# Editing a minibinder against HypA

Binding along an exposed β-strand poses a chemical problem: backbone groups must trade water for hydrogen bonds to a partner, while side chains must suit both greasy and charged neighbours. Here the strand belonged to hydrogenase maturation factor HypA from TACK group archaea. All structures and outcomes below were computed, not measured.

Target sequence: MHEWALAEGIVSTAVRVAEDEGLLKITEIVIDIGELQQVEHEILMFALEQLKTPTMKDARFVLKPIQGRFRCRVCGEEWAFIPETVDKEASEAIHFVPEMAHVYIKCSQCGSPDFDVTEGRGVWLESVKGLKRDE

Starting binder: QHYPPPFVLEPLGNGRFRLSVFVNGRLARTVEFTLPPGELYVERFRGHEARIRMLADGTVIMEDDGQRREFKQ

This is the structural model for those sequences.
Amino acid sequence: MHEWALAEGIVSTAVRVAEDEGLLKITEIVIDIGELQQVEHEILMFALEQLKTPTMKDARFVLKPIQGRFRCRVCGEEWAFIPETVDKEASEAIHFVPEMAHVYIKCSQCGSPDFDVTEGRGVWLESVKGLKRDE
Amino acid sequence: QHYPPPFVLEPLGNGRFRLSVFVNGRLARTVEFTLPPGELYVERFRGHEARIRMLADGTVIMEDDGQRREFKQ
């Protein structure tokens, strides 16, 4: 399952950070989830909770949505993905299949459909907080 | 040839901090967090890490890209 593999990678990375820094325990893990990333948050959270290691037994997982952002390849205009500004059918299509953004969205400055997604893709570990043993 | 670091730490008082991340001189991320003595906060951004911790005496240490900086609170 896609979410399970992501959770394994996140936990593995958090453990590596804890080992590298000599943490006695992890208290908080912040995970960035791109708004334009196809992932089920409830399934991801369930997998994270099941894969907790002893070091992170009491850790709080925080799923942080990262707003999608675009840059026009023609004119260089940058803008944010705002789901409320597209119709509900388009918004749901983009949520389910993020590549559909290129079908529904055009540069607000020049009208070109040729843009880059500069933010809002991916799932990654943003931060780890924990108790350090000593100096 | 001084080059601004990609991470800038600002104390906000009462154990609170603001960390700003810059890319090509432009603000890309801002986070605020608490950091009690004895805790370490690791922020990761596009293959870079900043490690921030507070010592028992209130000294704050930040390490990023092999650079170590100390701050008094």
């Amino acid at each position: 399952m896609h979410e399970w593999a992501l959770a394994e990678g996140i936990v593995s990375t958090a453990v590596r950070v804890a080992e590298d820094e000599g943490l006695l325990k992890i208290t908080e893990i912040v995970i960035d989830i791109g708004e334009l990333q196809q992932v089920e948050h409830e399934i991801l959270m369930f997998a994270l909770e099941q894969l907790k290691t002893p070091t992170m037994k009491d850790a709080r997982f925080v799923l942080k949505p990262i707003q999608g952002r675009f840059r026009c390849r023609v004119c260089g205009e940058e803008w944010a993905f705002i789901p409320e500004t597209v119709d509900k059918e388009a918004s749901e299509a983009i949520h389910f299949v993020p590549e559909m953004a290129h079908v529904y969205i055009k540069c607000s400055q020049c009208g070109s459909p040729d843009f880059d997604v500069t933010e809002g893709r991916g799932v990654w570990l943003e931060s780890v907080k924990g108790l350090k043993r000593d100096e | 040839q001084h080059y601004p670091p990609p991470f800038v730490l600002e104390p906000l008082g009462n154990g609170r901090f603001r960390l700003s991340v810059f890319v090509n001189g432009r603000l890309a991320r801002t986070v605020e967090f608490t950091l009690p003595p004895g805790e370490l906060y690791v922020e990761r951004f596009r293959g870079h890490e900043a490690r921030i911790r507070m010592l028992a005496d209130g000294t704050v240490i930040m390490e990023d890209d092999g650079q170590r900086r100390e701050f008094k609170q």

In the starting model, the binder's fourth strand and the preceding loop paired with the target's backbone from Glu126 to Lys132. This design was the first running best, and edits were carried forward only where stated.

## Design 1: p.Glu39Lys/p.Glu43Lys

Binder Glu39 lay against target Gly130 and Leu131, and binder Glu43 against the like-charged target Glu126. With lysine at both positions, the binder was predicted to stick far worse than the running best. No reliable pose emerged, and this design alone could not apportion blame.

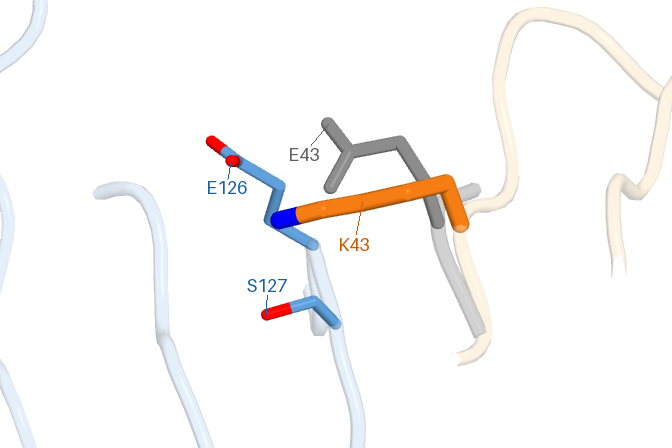
The p.Glu43Lys edit is overlaid on the earlier pose, with the old side chain gray, the new one orange, and target Glu126 and Ser127 blue. In every panel, a dashed line is a polar contact in that particular model; the text follows the consensus of the predictions, so the two can differ.

## Design 2: p.Arg29Lys/p.Tyr41Phe

Arg29, on the binder's third strand, formed salt bridges with target Asp32 and Glu126; binder Tyr41 rested on target Ser127 and Lys129. The edits left predicted binding about unchanged. Lys29 kept the Glu126 bridge and Phe41 kept the packing, suggesting that the tyrosine hydroxyl was dispensable.

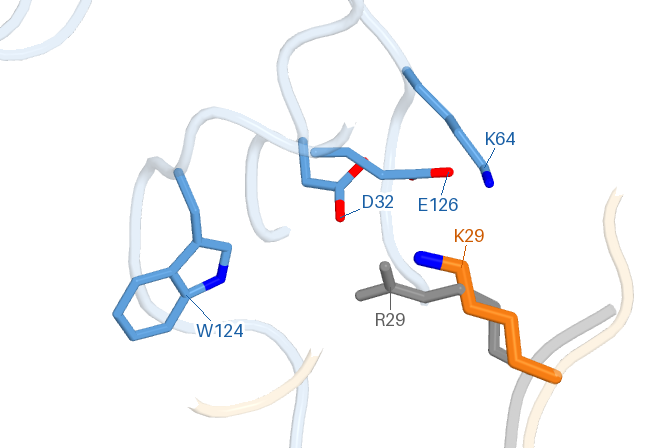
The p.Arg29Lys edit appears with target Asp32, Lys64, Trp124 and Glu126.

## Design 3: p.Glu39Trp

Glu39 began the binder's fourth strand, touching target Gly130 and Leu131. Per the model, tryptophan there probably impaired recognition severely. The binder could not be placed with confidence; perhaps the bulky ring disturbed strand pairing.

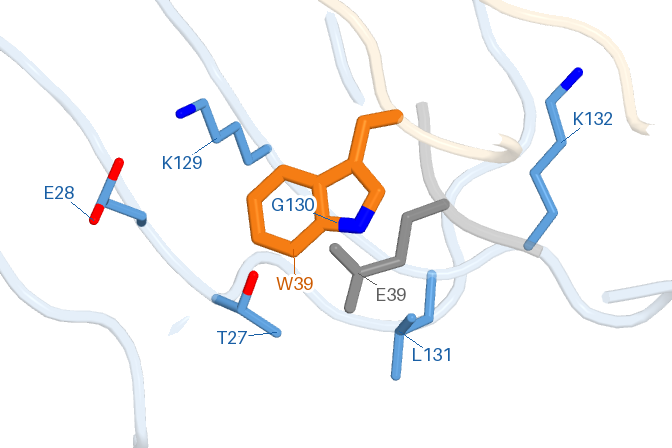
The p.Glu39Trp edit appears with target Lys129, Gly130, Leu131 and Lys132.

## Design 4: p.Glu49Tyr

Glu49, on the binder's fifth strand, sat near the like-charged target Glu21. Taken on its own, tyrosine appeared to disfavor modelled binding strongly. No dependable pose remained. Removing a repulsion might have been expected to help, so the contacts did not explain this result.

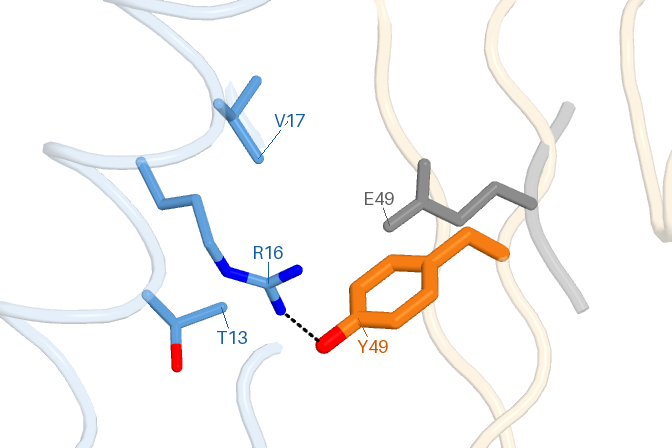
The p.Glu49Tyr edit appears with target Thr13, Arg16 and Val17.

## Design 5: p.Gly38Trp

Gly38, in a binder loop, hydrogen-bonded backbone to backbone with target Lys132. The tryptophan variant was computed to bind far less strongly than the running best. Its placement was uncertain. Glycine adopts backbone angles that other residues resist, and the loop may have needed them.

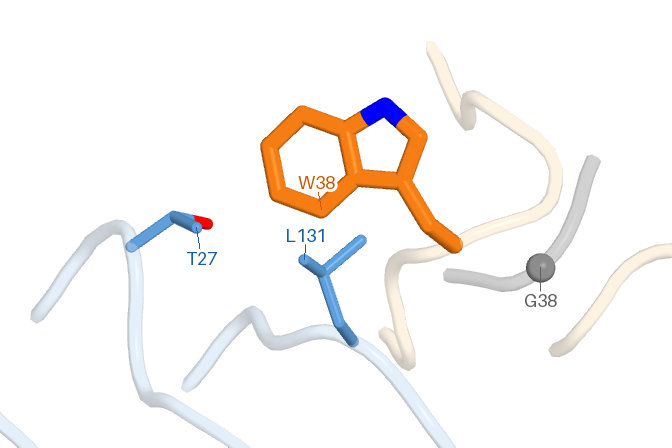
The p.Gly38Trp edit is overlaid on the earlier pose with target Thr27 and Leu131.

## Design 6: p.Val42Gly

Binder Val42 touched Val17 on a target helix and paired its backbone with target Val128. The call for glycine: predicted binding was sharply down. No convincing complex formed. Glycine presumably both removed hydrophobic contact and loosened the strand.

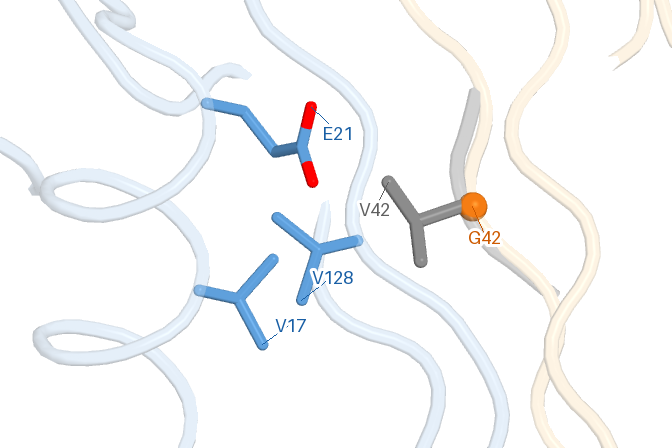
The p.Val42Gly edit is overlaid on the earlier pose with target Val17, Glu21 and Val128.

## Design 7: p.Gly38Phe/p.Glu39Lys

Binder Gly38 and Glu39 together met the target from Gly130 to Lys132. The binder bearing both edits was predicted to stick far worse than the running best. It had no reliable pose, and either edit could have upset the junction of loop and strand.

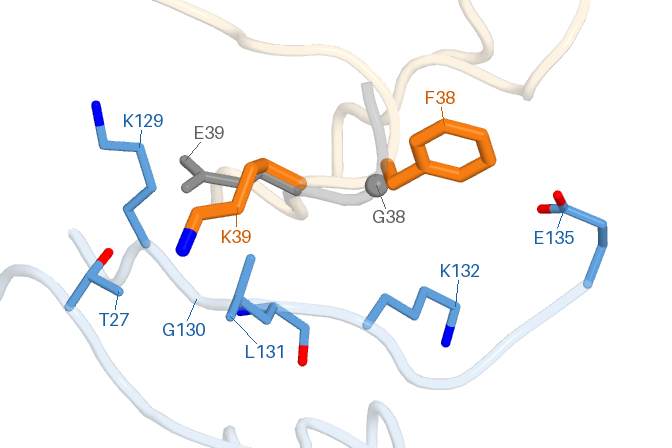
The p.Gly38Phe/p.Glu39Lys edits are overlaid on the earlier pose with target Gly130, Leu131 and Lys132.

## Design 8: p.Gly38Leu

Leucine replaced binder Gly38, the backbone partner of target Lys132. This greatly weakened predicted binding and left the pose unresolved. Since leucine fared like the larger tryptophan, having a side chain at all may have been the difficulty.

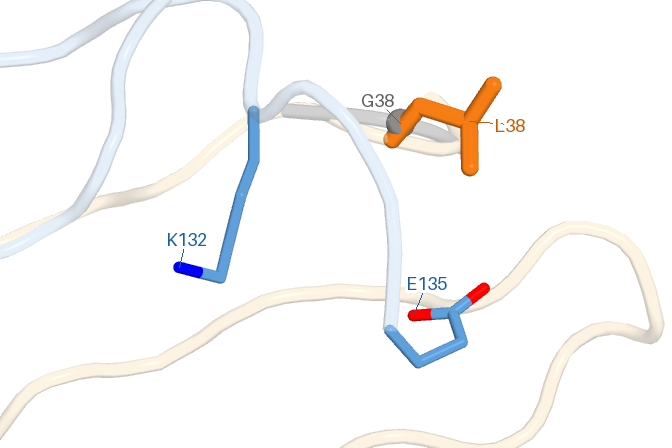
The p.Gly38Leu edit is overlaid on the earlier pose with target Lys132 and Glu135.

## Design 9: p.Val42Phe

An aromatic ring replaced binder Val42, which rested on target Val17. Per the model, this probably impaired recognition. Phe42 added packing with target Leu125 and Val128, but binder Arg44 lost its contacts with Leu125. The ring may have crowded its neighbour: more contact at one position need not improve the whole interface.

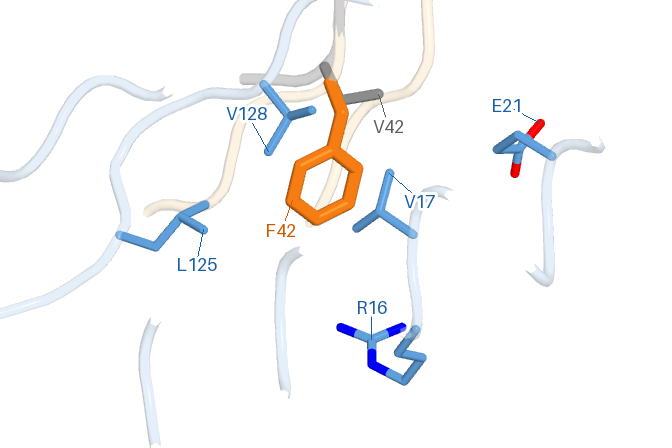
The p.Val42Phe edit appears with target Val17, Leu125 and Val128.

## Design 10: p.Arg44His

Binder Arg44 paired with the backbone of target Glu126, and both touched and hydrogen-bonded to target Leu125, despite the nearby positive charge of target Arg16. On its own, histidine appeared to disfavor computed binding heavily. No trustworthy pose emerged. The shorter, stiffer side chain perhaps lacked the reach to support this end of the strand.

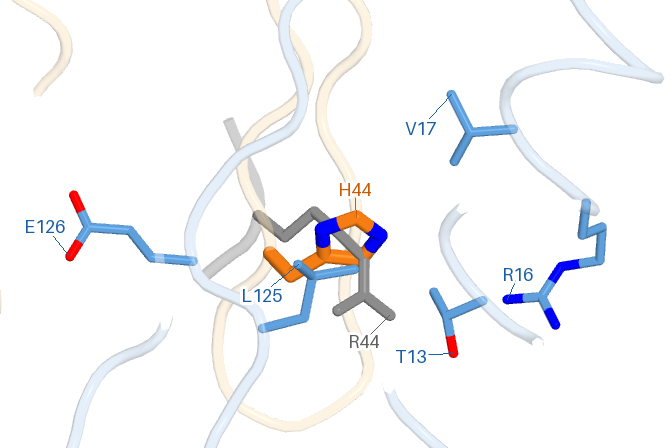
The p.Arg44His edit appears with target Arg16, Leu125 and Glu126.

## Design 11: p.Glu43Lys

This edit reversed the charge of binder Glu43, beside target Glu126. The variant was predicted to bind about as strongly as the running best. Lys43 gained a salt bridge to Glu126, while binder Arg29 switched from Glu126 to target Glu119, so gains and losses may have cancelled. The result also pointed to p.Glu39Lys as the likelier cause of the loss in design 1.

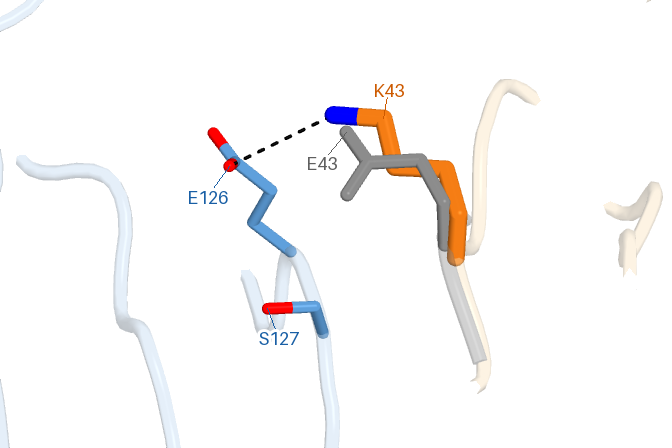
The p.Glu43Lys edit appears with target Glu126 and Ser127.

## Design 12: p.Gly38Trp/p.Leu55Tyr

Binder Gly38 bonded to target Lys132, whereas Leu55, on the binder's fifth strand, had no lasting target contact. The call for this pair: modelled binding was far down. The pose was uncertain, and Tyr55 evidently did not rescue Trp38.

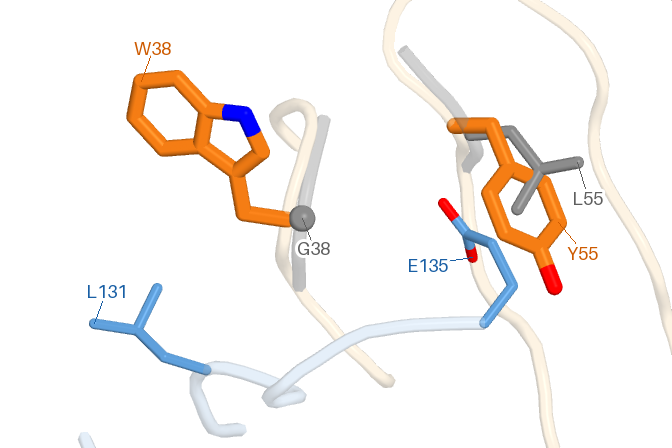
The p.Gly38Trp/p.Leu55Tyr edits are overlaid on the earlier pose with target Leu131 and Glu135.

## Design 13: p.Arg29Ile/p.Glu39Leu

Binder Arg29 bridged to target Asp32 and Glu126, and binder Glu39 touched target Gly130 and Leu131. With both made hydrophobic, the binder was predicted to stick far worse than the running best. It found no dependable pose. Lost salt bridges, lost glutamate or both could have been responsible.

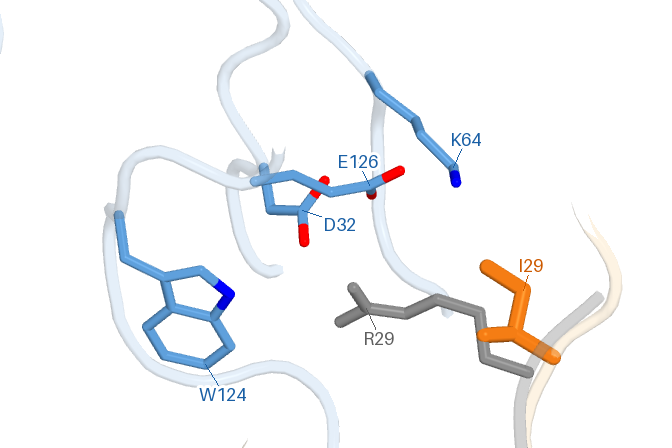
The p.Arg29Ile edit is overlaid on the earlier pose with target Asp32, Lys64, Trp124 and Glu126.

## Design 14: p.Glu43Gln

A neutral amide replaced the acid of binder Glu43, next to target Glu126. The edit strengthened predicted binding and was carried forward in a new running best. Gln43 only grazed target Glu126 and Ser127, so relief of repulsion was a likely reason. Lysine had also removed the acid, but at the cost of binder Arg29's bridge to Glu126, which survived here.

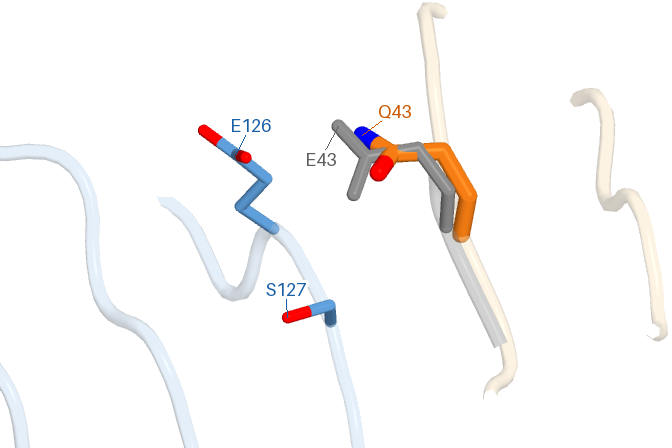
The p.Glu43Gln edit appears with target Glu126 and Ser127.

## Design 15: p.Glu39Asn/p.Val42Met

Binder Glu39 lay on target Gly130 and Leu131, and binder Val42 on target Val17. Per the model, the pair of edits probably impaired recognition greatly. Asn39 scarcely reached its partners, Met42 added packing with target Val128, and binder Arg44 lost its hydrogen bond to target Leu125. Shorter reach at 39 or crowding at 42 might have accounted for the loss.

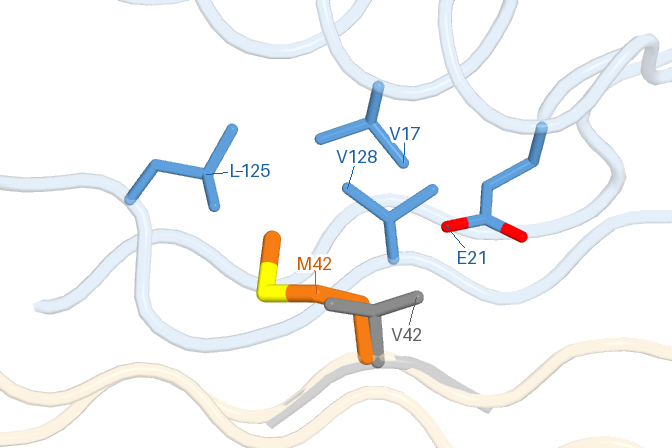
The p.Val42Met edit appears with target Val17, Leu125 and Val128.

## Design 16: p.Val42Ile/p.Arg44Ala

Binder Val42 and Arg44 paired with the target's backbone while touching target Val17 and Leu125, respectively. Taken together, the edits appeared to disfavor predicted binding strongly. No reliable pose remained. Truncating arginine was the more drastic change, but isoleucine could not be cleared.

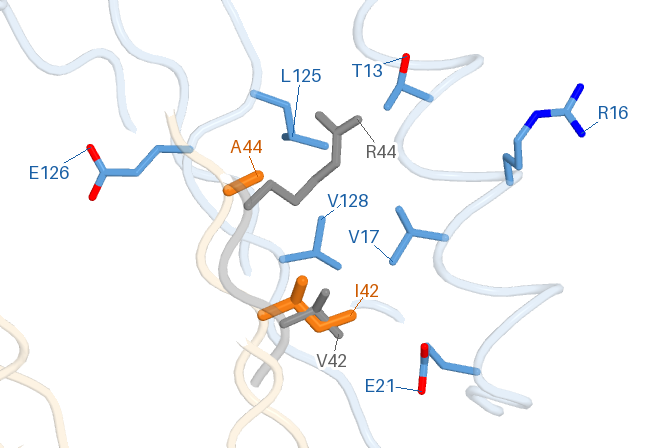
The p.Val42Ile/p.Arg44Ala edits appear with target Val17, Leu125, Glu126 and Val128.

## Design 17: p.Gln43Tyr/p.Met54Tyr

Binder Gln43 brushed target Glu126 and Ser127; Met54, on the binder's fifth strand, made no persistent target contact. The variant was computed to bind more strongly than the running best, and both edits were carried forward. Tyr43 lay against Glu126, and binder Leu35 gained contact with target Lys129, although hydrogen bonds from binder Thr34 to Lys129 and binder Arg44 to target Leu125 were lost. The ring plausibly supplied packing without repulsion, but Tyr54, still without stable target contact, could have helped through the fold.

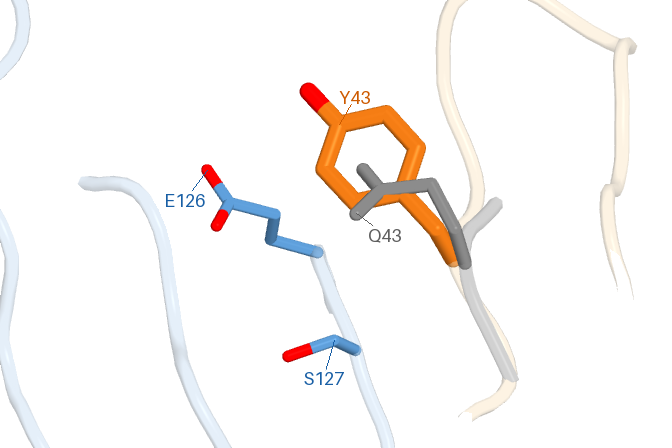
The p.Gln43Tyr edit appears with target Glu126 and Ser127.

## Design 18: p.Tyr43Gln/p.Arg53Phe

Binder Tyr43 rested on target Glu126, and binder Arg53 on target Lys132. The call for these edits: predicted binding was down. Phe53 still touched Lys132, while Gln43 made only glancing contact. This fitted a role for the ring at 43, though losing arginine's charge may also have mattered.

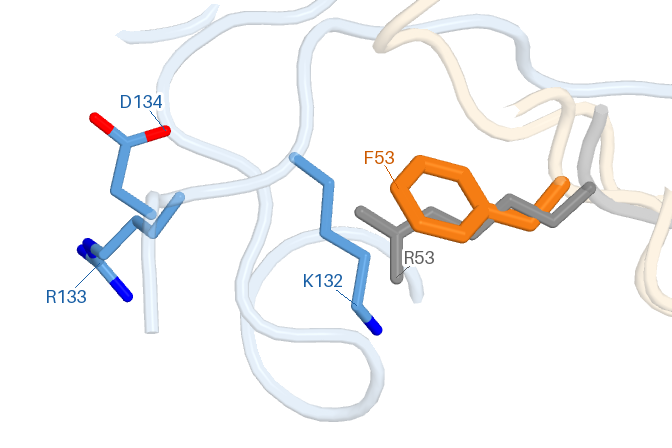
The p.Arg53Phe edit appears with target Lys132, Arg133 and Asp134.

## Design 19: p.Tyr43Asp

Aspartate replaced binder Tyr43, which lay against target Glu126. This binder was predicted to stick far worse than the running best. Asp43 gave up the packing and put negative charge beside Glu126, which probably outweighed binder Arg29's regained bridges to target Asp32 and Glu126.

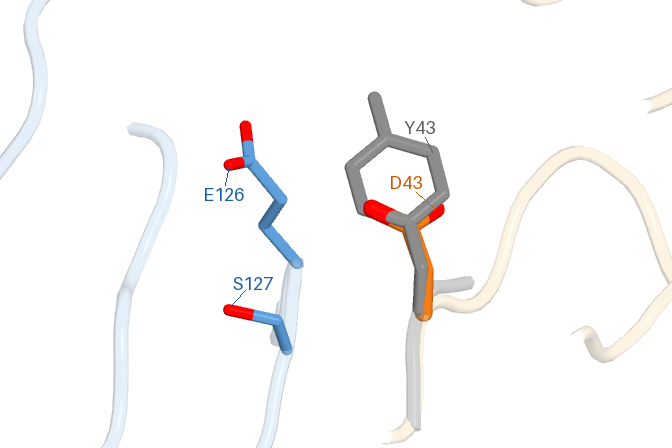
The p.Tyr43Asp edit appears with target Glu126 and Ser127.

## The overall best: p.Glu43Tyr/p.Met54Tyr

Design 17 was the overall best, with a confidently modelled interface and far better predicted binding than the start.

Final binder: QHYPPPFVLEPLGNGRFRLSVFVNGRLARTVEFTLPPGELYVYRFRGHEARIRYLADGTVIMEDDGQRREFKQ

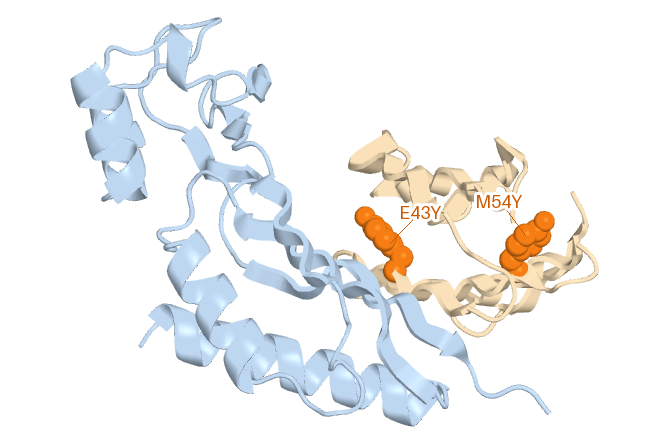
The final complex is shown with the target pale blue, the binder pale orange, and the p.Glu43Tyr/p.Met54Tyr side chains as orange spheres.

## What this target wanted

The predictions favored backbone pairing of binder Gly38, Leu40, Val42 and Arg44 with target Lys132, Gly130, Val128 and Glu126, respectively. On the binder, they preferred glycine at 38, glutamate at 39, compact hydrophobic valine at 42 and long-chained arginine at 44. Binder Leu40 and Arg51 engaged target Glu21 but were never varied, while lysine at 29 and phenylalanine at 41 were tolerated together.

At binder position 43, facing target Glu126, the predictions favored a neutral side chain: glutamine or, better still, tyrosine accompanied by Tyr54. They argued against an acid at 43, bulk at 38 or 39, glycine or phenylalanine at 42, histidine at 44 and tyrosine at 49.